# Fitting a minibinder to an HPt domain

The target is an HPt domain-containing protein from Bacteriovoracales, and the binder has 92 residues. All structures and outcomes here are computed predictions, and no binding has been measured.

Target sequence: MGKIIDHAQLNEAVDNDQDVIDVIAQTYLDTYEELYSALKNAYDEKAPDELSRAAHTLKGAISMFFNEALANELQKLEIEAKEGKIRIEASDIEQIKDTLDMLATELKELISDN

Starting design: QAVLSARTLKEAFNEIRKYAEKNPDVDSDSTKKFKKFFDKLFDNFDDDDDEYARMFSILLERLLYVWIKKVAPGNKKLQKKLSDELDEFRKQ

The predicted pose of the binder on its target:
Amino acid sequence: MGKIIDHAQLNEAVDNDQDVIDVIAQTYLDTYEELYSALKNAYDEKAPDELSRAAHTLKGAISMFFNEALANELQKLEIEAKEGKIRIEASDIEQIKDTLDMLATELKELISDN
Amino acid sequence: QAVLSARTLKEAFNEIRKYAEKNPDVDSDSTKKFKKFFDKLFDNFDDDDDEYARMFSILLERLLYVWIKKVAPGNKKLQKKLSDELDEFRKQ
Repeated sequence: MGKIIDHAQLNEAVDNDQDVIDVIAQTYLDTYEELYSALKNAYDEKAPDELSRAAHTLKGAISMFFNEALANELQKLEIEAKEGKIRIEASDIEQIKDTLDMLATELKELISDN
Repeated sequence: QAVLSARTLKEAFNEIRKYAEKNPDVDSDSTKKFKKFFDKLFDNFDDDDDEYARMFSILLERLLYVWIKKVAPGNKKLQKKLSDELDEFRKQ
């Protein structure tokens, strides 16, 4: 359960190459908290340009996992923030963190043990 | 630690690919698959987004080392030669 990753699309994109999956997953694990912090800080400062850039960056970072709901949420945030609009609520920002943490958990399970 | 820009990594990929393709031991199917994958990543990359560029540069650099092992399987001399070429780009 907890299917944040679309495994069928991920495996199709990388031709079932576990070494590539390990690199994609580990790179996300190494970077996602920094990317989220940028989003959170931009939201807290009510800085639309920074929020749009942080949302764009996170959307890119999760794109390899083919989660349409998360990608669409980040795209909506990016577009609205580029227009100077911050419609998202604090609880939605926290929910994004929860989803990113769940993705991190799924990716830790996906990485082969050395 | 400084990472190469995505533009510099794209140049490194293309130069290493050209170098590898001149070698008869290079697996052409693996080269085509990784080229397709790298082209897709480069199409989604925006050089003007520094944070996006940093994350993708880390990913691209790590994938280049994986690619080197996959395009010359069982030829550790060629693998070392290709990784030395990538290391040379990192020093620039």

The binder rests on the target through helices 2 and 3 and the loop between them. Its Phe34, Phe37, Leu59 and Leu63 cover a hydrophobic patch made of target Val14, Val20, Val23, Ile24 and Met64, while its Tyr52, Met55 and Phe56 lie around target Gly60 and Ala61. Binder Lys33, Arg54, Arg62 and Lys70 pair with acidic target residues.

Each design is compared with the working design, the best so far. Substitutions are always in the binder, and carry forward only if the design ranks higher.

## Design 1: F34H

Can histidine replace phenylalanine in helix 2?

Result: The design ranks lower. Phe34 rests against target Val20, whereas His34 finds no stable partner. A polar ring probably suits this greasy spot poorly.

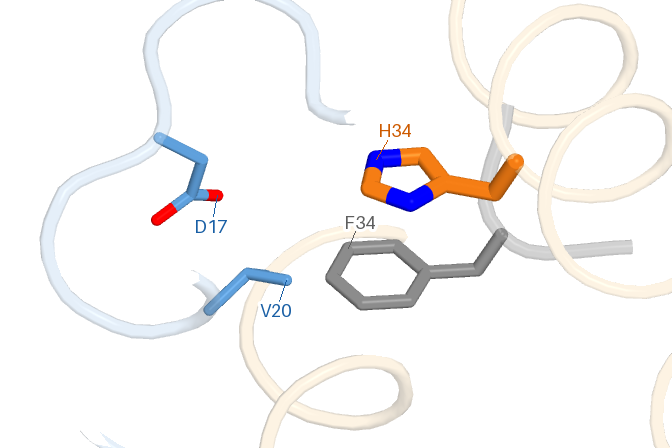
F34H near target Asp17 and Val20, with the old side chain gray, the new one orange and target residues blue. Only one of the repeated predictions is pictured each time, with dashes for its possible hydrogen bonds; the text counts only contacts that most of the models share.

## Design 2: R54Q

What follows from removing a positive charge in helix 3?

Result: The ranking holds about level. Gln54 gives up the arginine's salt bridge to target Glu34, so that pairing appears dispensable.

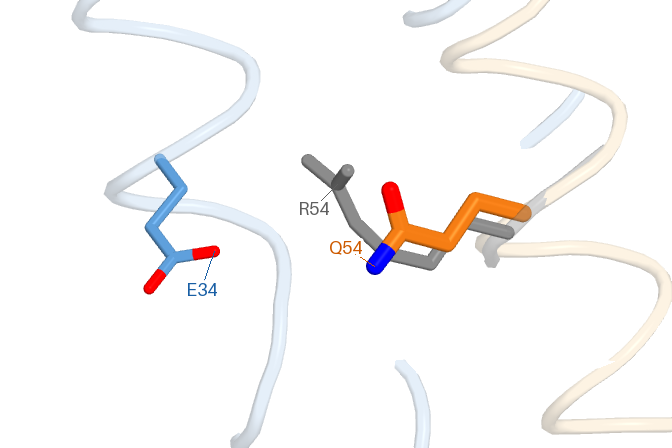
R54Q beside target Glu34.

## Design 3: R62P and V66Y

How does helix 3 take a proline and a tyrosine together?

Result: It ranks far lower, with no reliable placement on the target. Arg62 ordinarily touches target Val23, hydrogen-bonds to Thr27 and pairs with Asp30, while binder Val66 only grazes the surface. Proline cannot make those polar contacts and may distort the helix, though the two substitutions' effects cannot be separated.

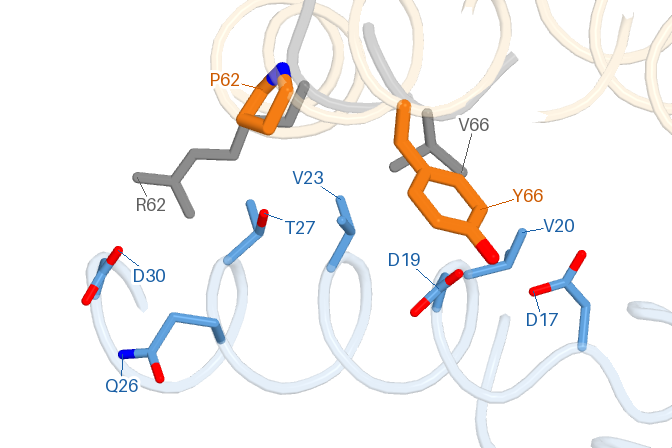
R62P and V66Y laid onto the earlier pose, near target Asp19, Val23, Thr27 and Asp30.

## Design 4: L63K

What happens when a helix 3 leucine becomes lysine?

Result: This design ranks far lower, and its pose is uncertain. Leu63 sits against target Val20 and Val23, where burying a charge is probably costly.

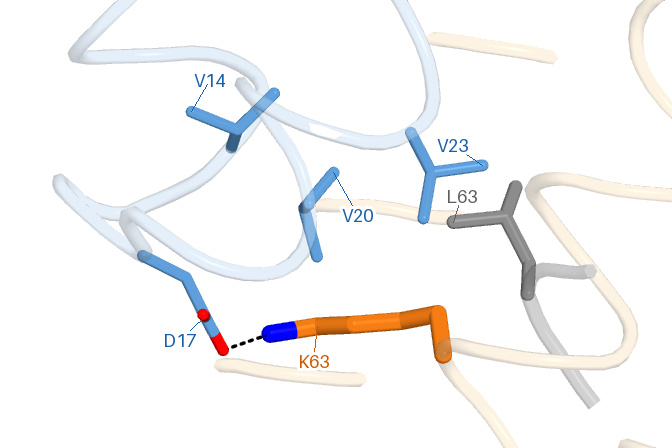
L63K near target Val20 and Val23.

## Design 5: R62H

Can histidine stand in for arginine?

Result: Far lower is where it ranks, without a dependable pose. Shorter and mostly neutral, histidine seems unable to reproduce Arg62's links to target Thr27 and Asp30.

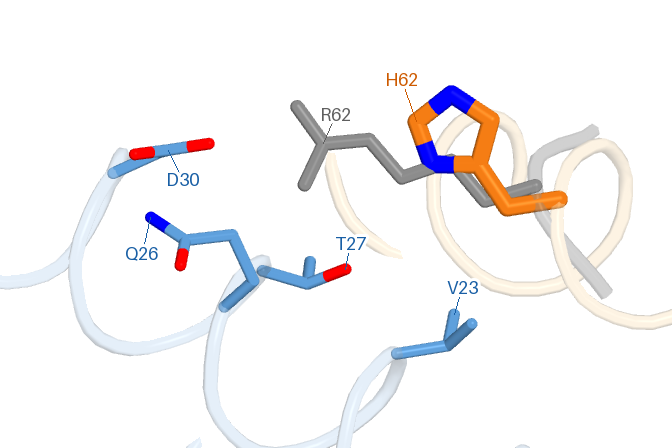
R62H near target Val23, Thr27 and Asp30.

## Design 6: M55F

What does an aromatic ring do early in helix 3?

Result: The ranking is essentially unchanged. Phe55 keeps methionine's contacts with target Thr31 and Ala61 and adds Thr27. Either hydrophobic side chain seems to fit.

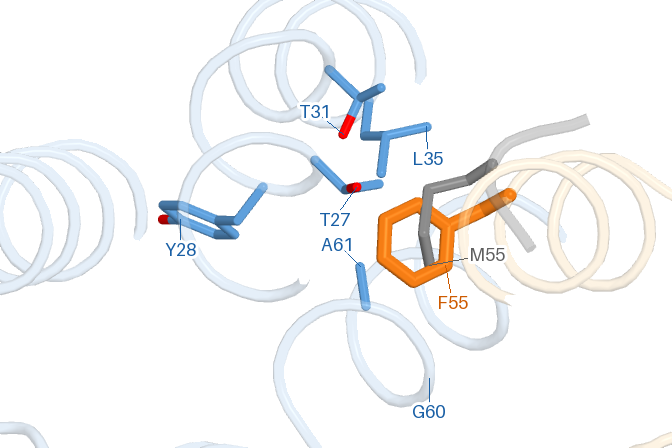
M55F among target Thr27, Thr31 and Ala61.

## Design 7: F37K

How does lysine fare at this helix 2 position?

Result: It ranks lower. Phe37 covers target Val14, Val20 and Met64, but Lys37 merely brushes Asp15, suggesting that the patch needs nonpolar cover. Binder Lys33 also loses its salt bridge, and Phe34 its hold on target Val20.

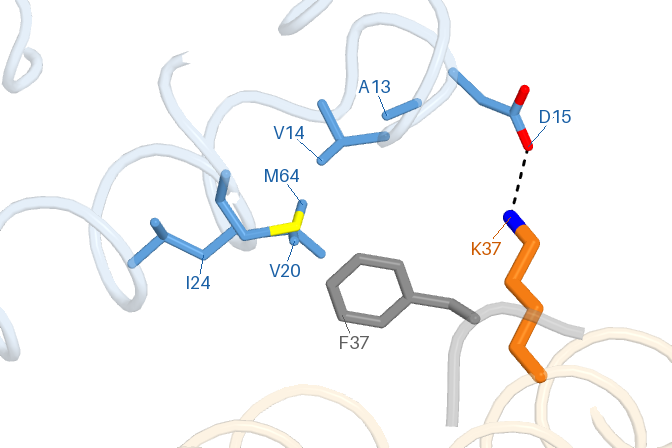
F37K near target Val14, Asp15, Val20 and Met64.

## Design 8: D49E and I58N

What comes of a longer acid in the loop and an amide in helix 3?

Result: The pair ranks lower. Glu49 loses aspartate's faint contacts, Asn58 loses isoleucine's packing on target Thr27, and binder Arg62 no longer pairs with target Asp30. These losses may outweigh new contacts with target Ile24, Ser63 and Met64.

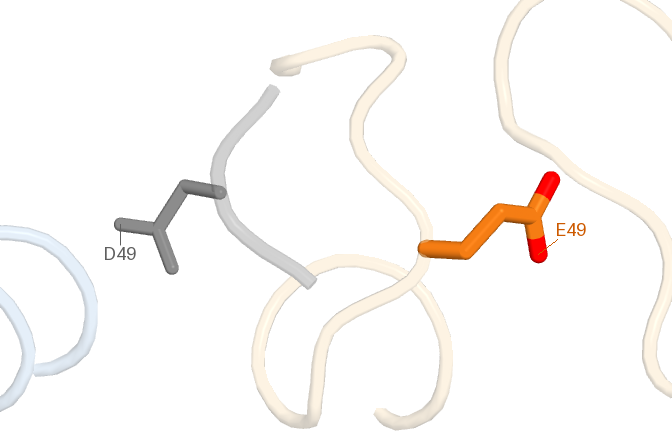
D49E, with the old binder laid onto the new pose and no target residue close enough to draw.

## Design 9: V66Y and K70Q

How do tyrosine and glutamine fare farther along helix 3?

Result: Together they rank lower. Tyr66 packs against and hydrogen-bonds to target Asp19, which valine only skims, but Gln70 loses lysine's salt bridges to target Asp17 and Asp19. The new bond may not repay the lost charge pairing.

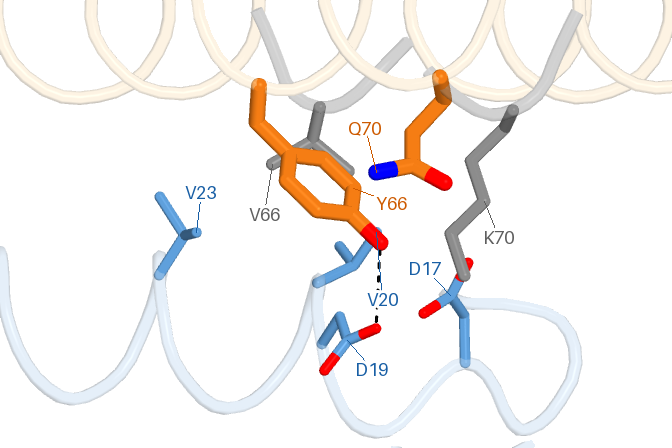
V66Y and K70Q near target Asp17 and Asp19.

## Design 10: K33N and L41V

What if two helix 2 side chains get shorter?

Result: The design ranks about the same. Asn33 drops the salt bridge to target Asp15, while Val41 settles against target Met64, which leucine hardly reaches. With other contacts shifting too, gains and losses may cancel.

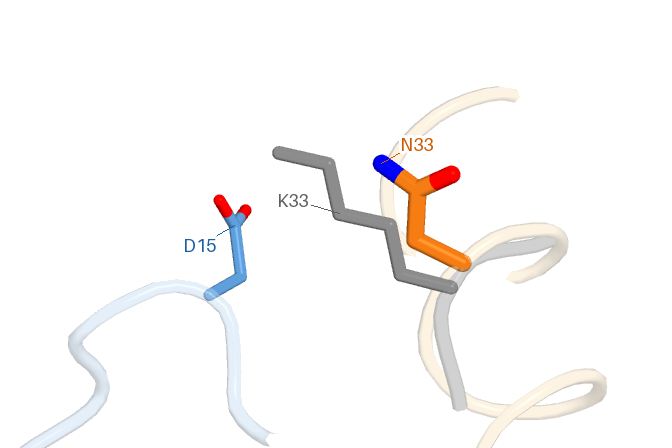
K33N beside target Asp15.

## Design 11: V66K and K70Y

Can the lysine move one helical turn earlier, leaving tyrosine in its place?

Result: The variant ranks far lower and has no trustworthy pose. Tyr70 cannot form salt bridges with target Asp17 and Asp19, and Lys66 may bring charge too near target Val20 and Val23. Either could contribute.

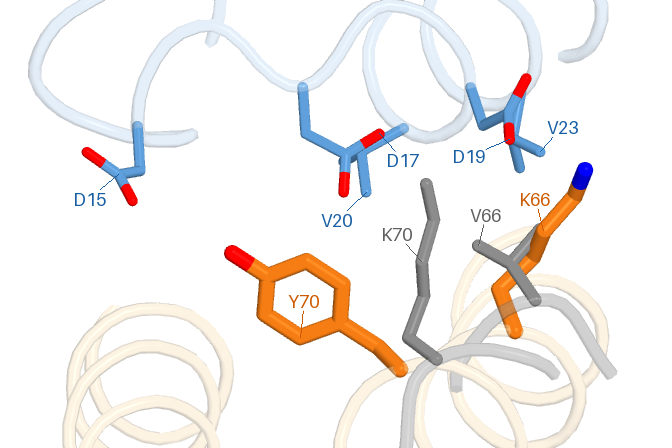
K70Y and V66K near target Asp17, Asp19, Val20 and Val23.

## Design 12: F34M

Does a flexible, nonpolar chain serve in place of the ring?

Result: It ranks roughly level, although Met34 touches target Val20 more lightly than phenylalanine does. Given histidine's result, nonpolar character may matter more here than tight packing.

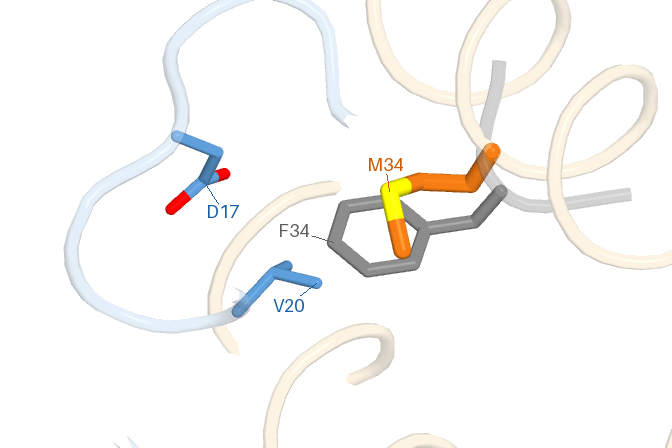
F34M near target Asp17 and Val20.

## Design 13: F56Q and K70G

What do glutamine and glycine do at opposite ends of helix 3?

Result: This combination ranks lower. Gln56 abandons the ring's contact with target Gly60, and Gly70 has no side chain to offer target Asp17 and Asp19. Glycine may also loosen the helix, but neither substitution is tested alone.

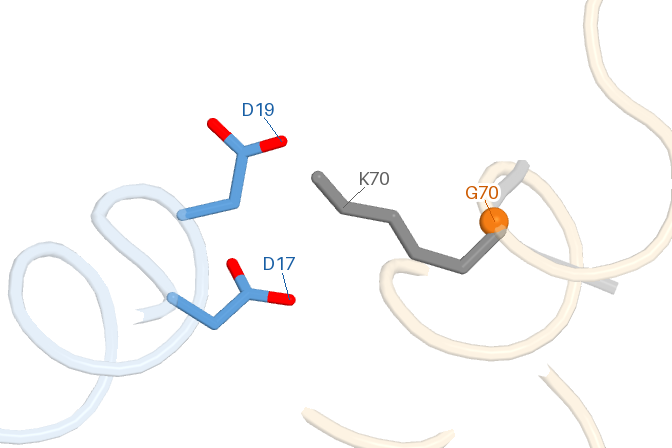
K70G near target Asp17 and Asp19.

## Design 14: E51D and F56Y

What do two conservative substitutions, in the loop and helix 3, achieve?

Result: The ranking barely moves. Asp51 grazes target Thr57, where glutamate has no lasting contact, and Tyr56 sits more loosely on target Gly60 than phenylalanine. Both seem tolerated.

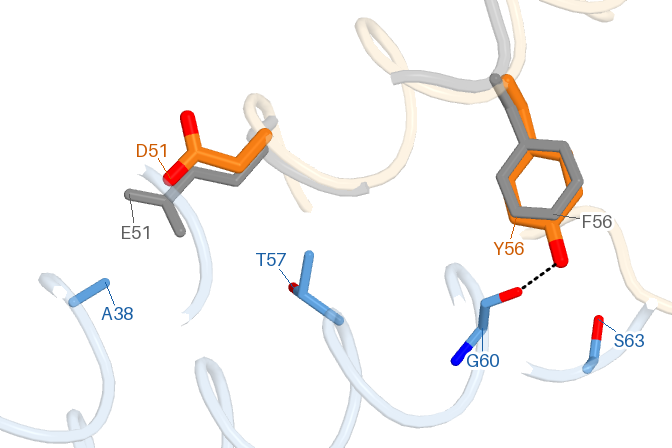
F56Y and E51D near target Thr57 and Gly60.

## Design 15: L59D

How does an acid behave in the middle of helix 3?

Result: It ranks lower. Leu59 spans target Val23, Ile24 and Thr27, whereas Asp59 keeps only Thr27, now with a hydrogen bond. The binder shifts, and its Arg62 loses its own bond to that threonine. A charge seems a poor trade for hydrophobic cover.

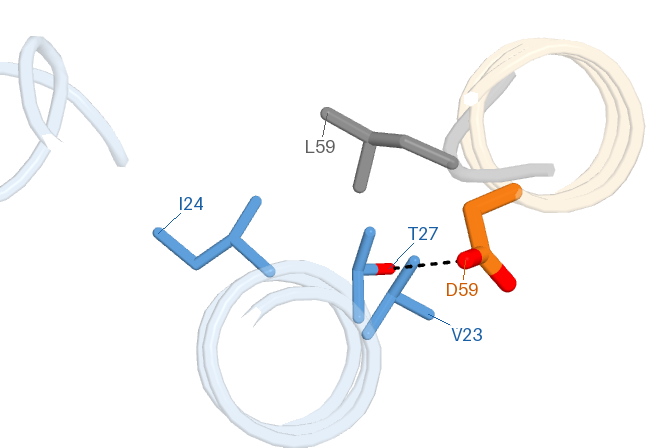
L59D near target Val23, Ile24 and Thr27.

## Design 16: F37I and R62T

What happens with a smaller, branched residue in each contacting helix?

Result: The design ranks far lower. Ile37 retains target Val14 and Val20 but loses Met64. Thr62 retains target Val23 but loses the polar links to Thr27 and Asp30. That fits the other results at position 62, though Ile37 may share responsibility.

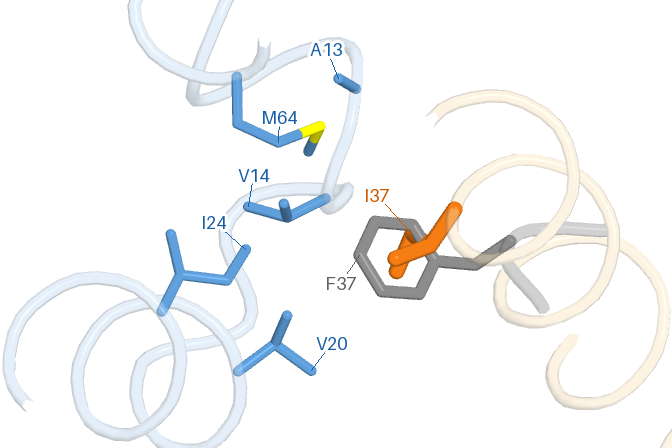
F37I near target Val14, Val20 and Met64.

## Design 17: R62K

Is lysine equivalent to arginine here?

Result: Lysine ranks lower. It preserves the contact with target Val23 and the salt bridge to Asp30, but not the hydrogen bond to Thr27. Arginine's broad guanidinium group probably helps by serving both polar partners at once.

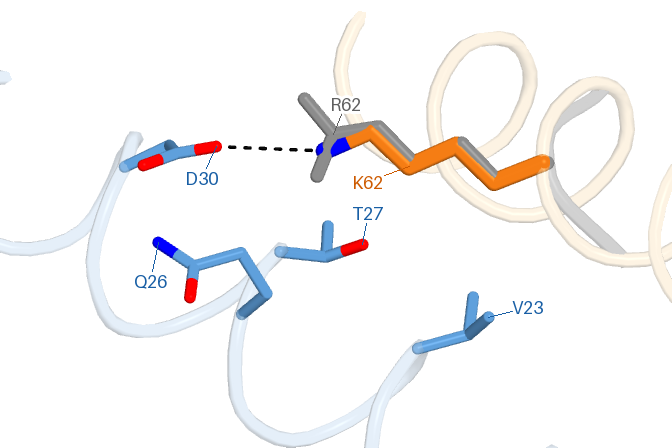
R62K near target Val23, Thr27 and Asp30.

## Design 18: K40F

What does exchanging a helix 2 lysine for phenylalanine do?

Result: It ranks higher, and K40F enters the working design. Lys40 has no steady partner, whereas Phe40 lies against target Met64 and Phe66, plausibly extending the hydrophobic interface. Binder Phe37 trades target Met64 for Ile24, binder Leu59 gains that methionine, and Arg54's salt bridge lapses.

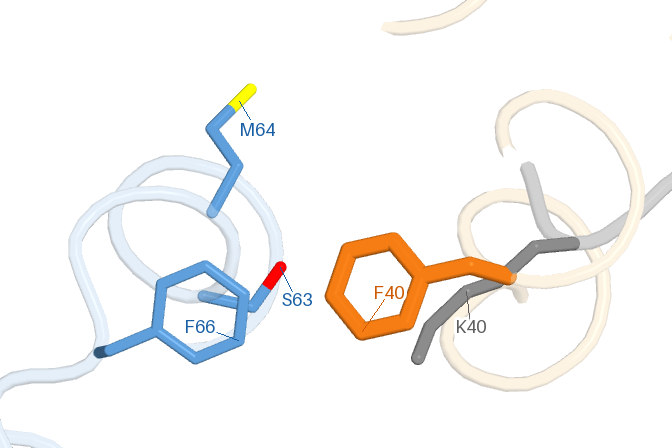
K40F near target Ser63, Met64 and Phe66.

## Design 19: N44L and A53D

With Phe40 in place, how do leucine in helix 2 and aspartate in the loop fare?

Result: The pair ranks higher, and both are kept. Asn44 only brushes target Ser63, while Leu44 packs against it and Met64. Asp53 hydrogen-bonds to target Thr57, where alanine has no steady contact. Binder Phe45 and Asp46 gain backbone hydrogen bonds to target His56, although Phe40 leaves target Met64 and Tyr52 leaves target Thr57. Added packing and polar pairing may both help, but their shares are unknown.

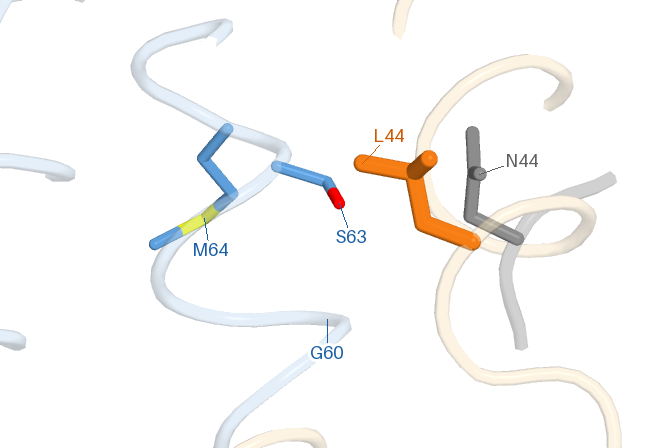
N44L near target Gly60, Ser63 and Met64.

## The final design

The best design carries K40F, N44L and A53D. It ranks far higher than the start, with a confidently predicted interface.

Final sequence: QAVLSARTLKEAFNEIRKYAEKNPDVDSDSTKKFKKFFDFLFDLFDDDDDEYDRMFSILLERLLYVWIKKVAPGNKKLQKKLSDELDEFRKQ

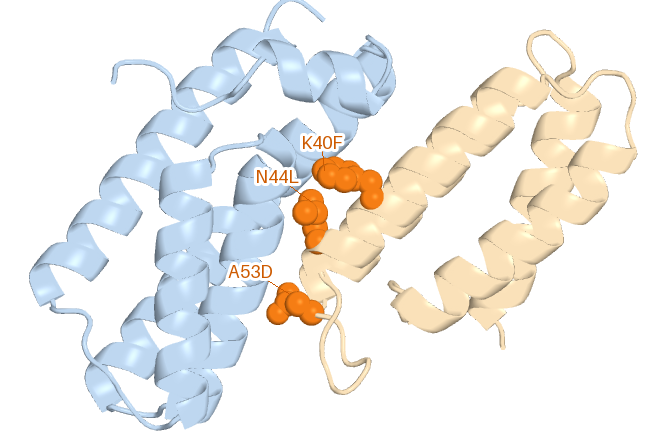
The final complex, target pale blue and binder pale orange, with side chains that differ from the start as orange spheres.

## What this target wants

The predictions favor hydrophobic side chains at binder positions 34, 37, 59 and 63, over the target patch around Val20, Val23 and Ile24. They also favor extending that cover toward target Phe66 and Met64 with Phe40 and with Leu44, the latter tested only alongside Asp53, which bonds to target Thr57. Position 55 accepts methionine or phenylalanine.

Among the charges, the predictions most clearly favor binder Arg62, which engages target Thr27 and Asp30. Binder Lys70, facing target Asp17 and Asp19, also looks worth keeping, though it is only ever changed with another residue. The salt bridges from binder Lys33 and Arg54 appear less important.

The changes to avoid, by these predictions, are charges at positions 37, 59 and 63, histidine at 34, and replacing Arg62, even with lysine.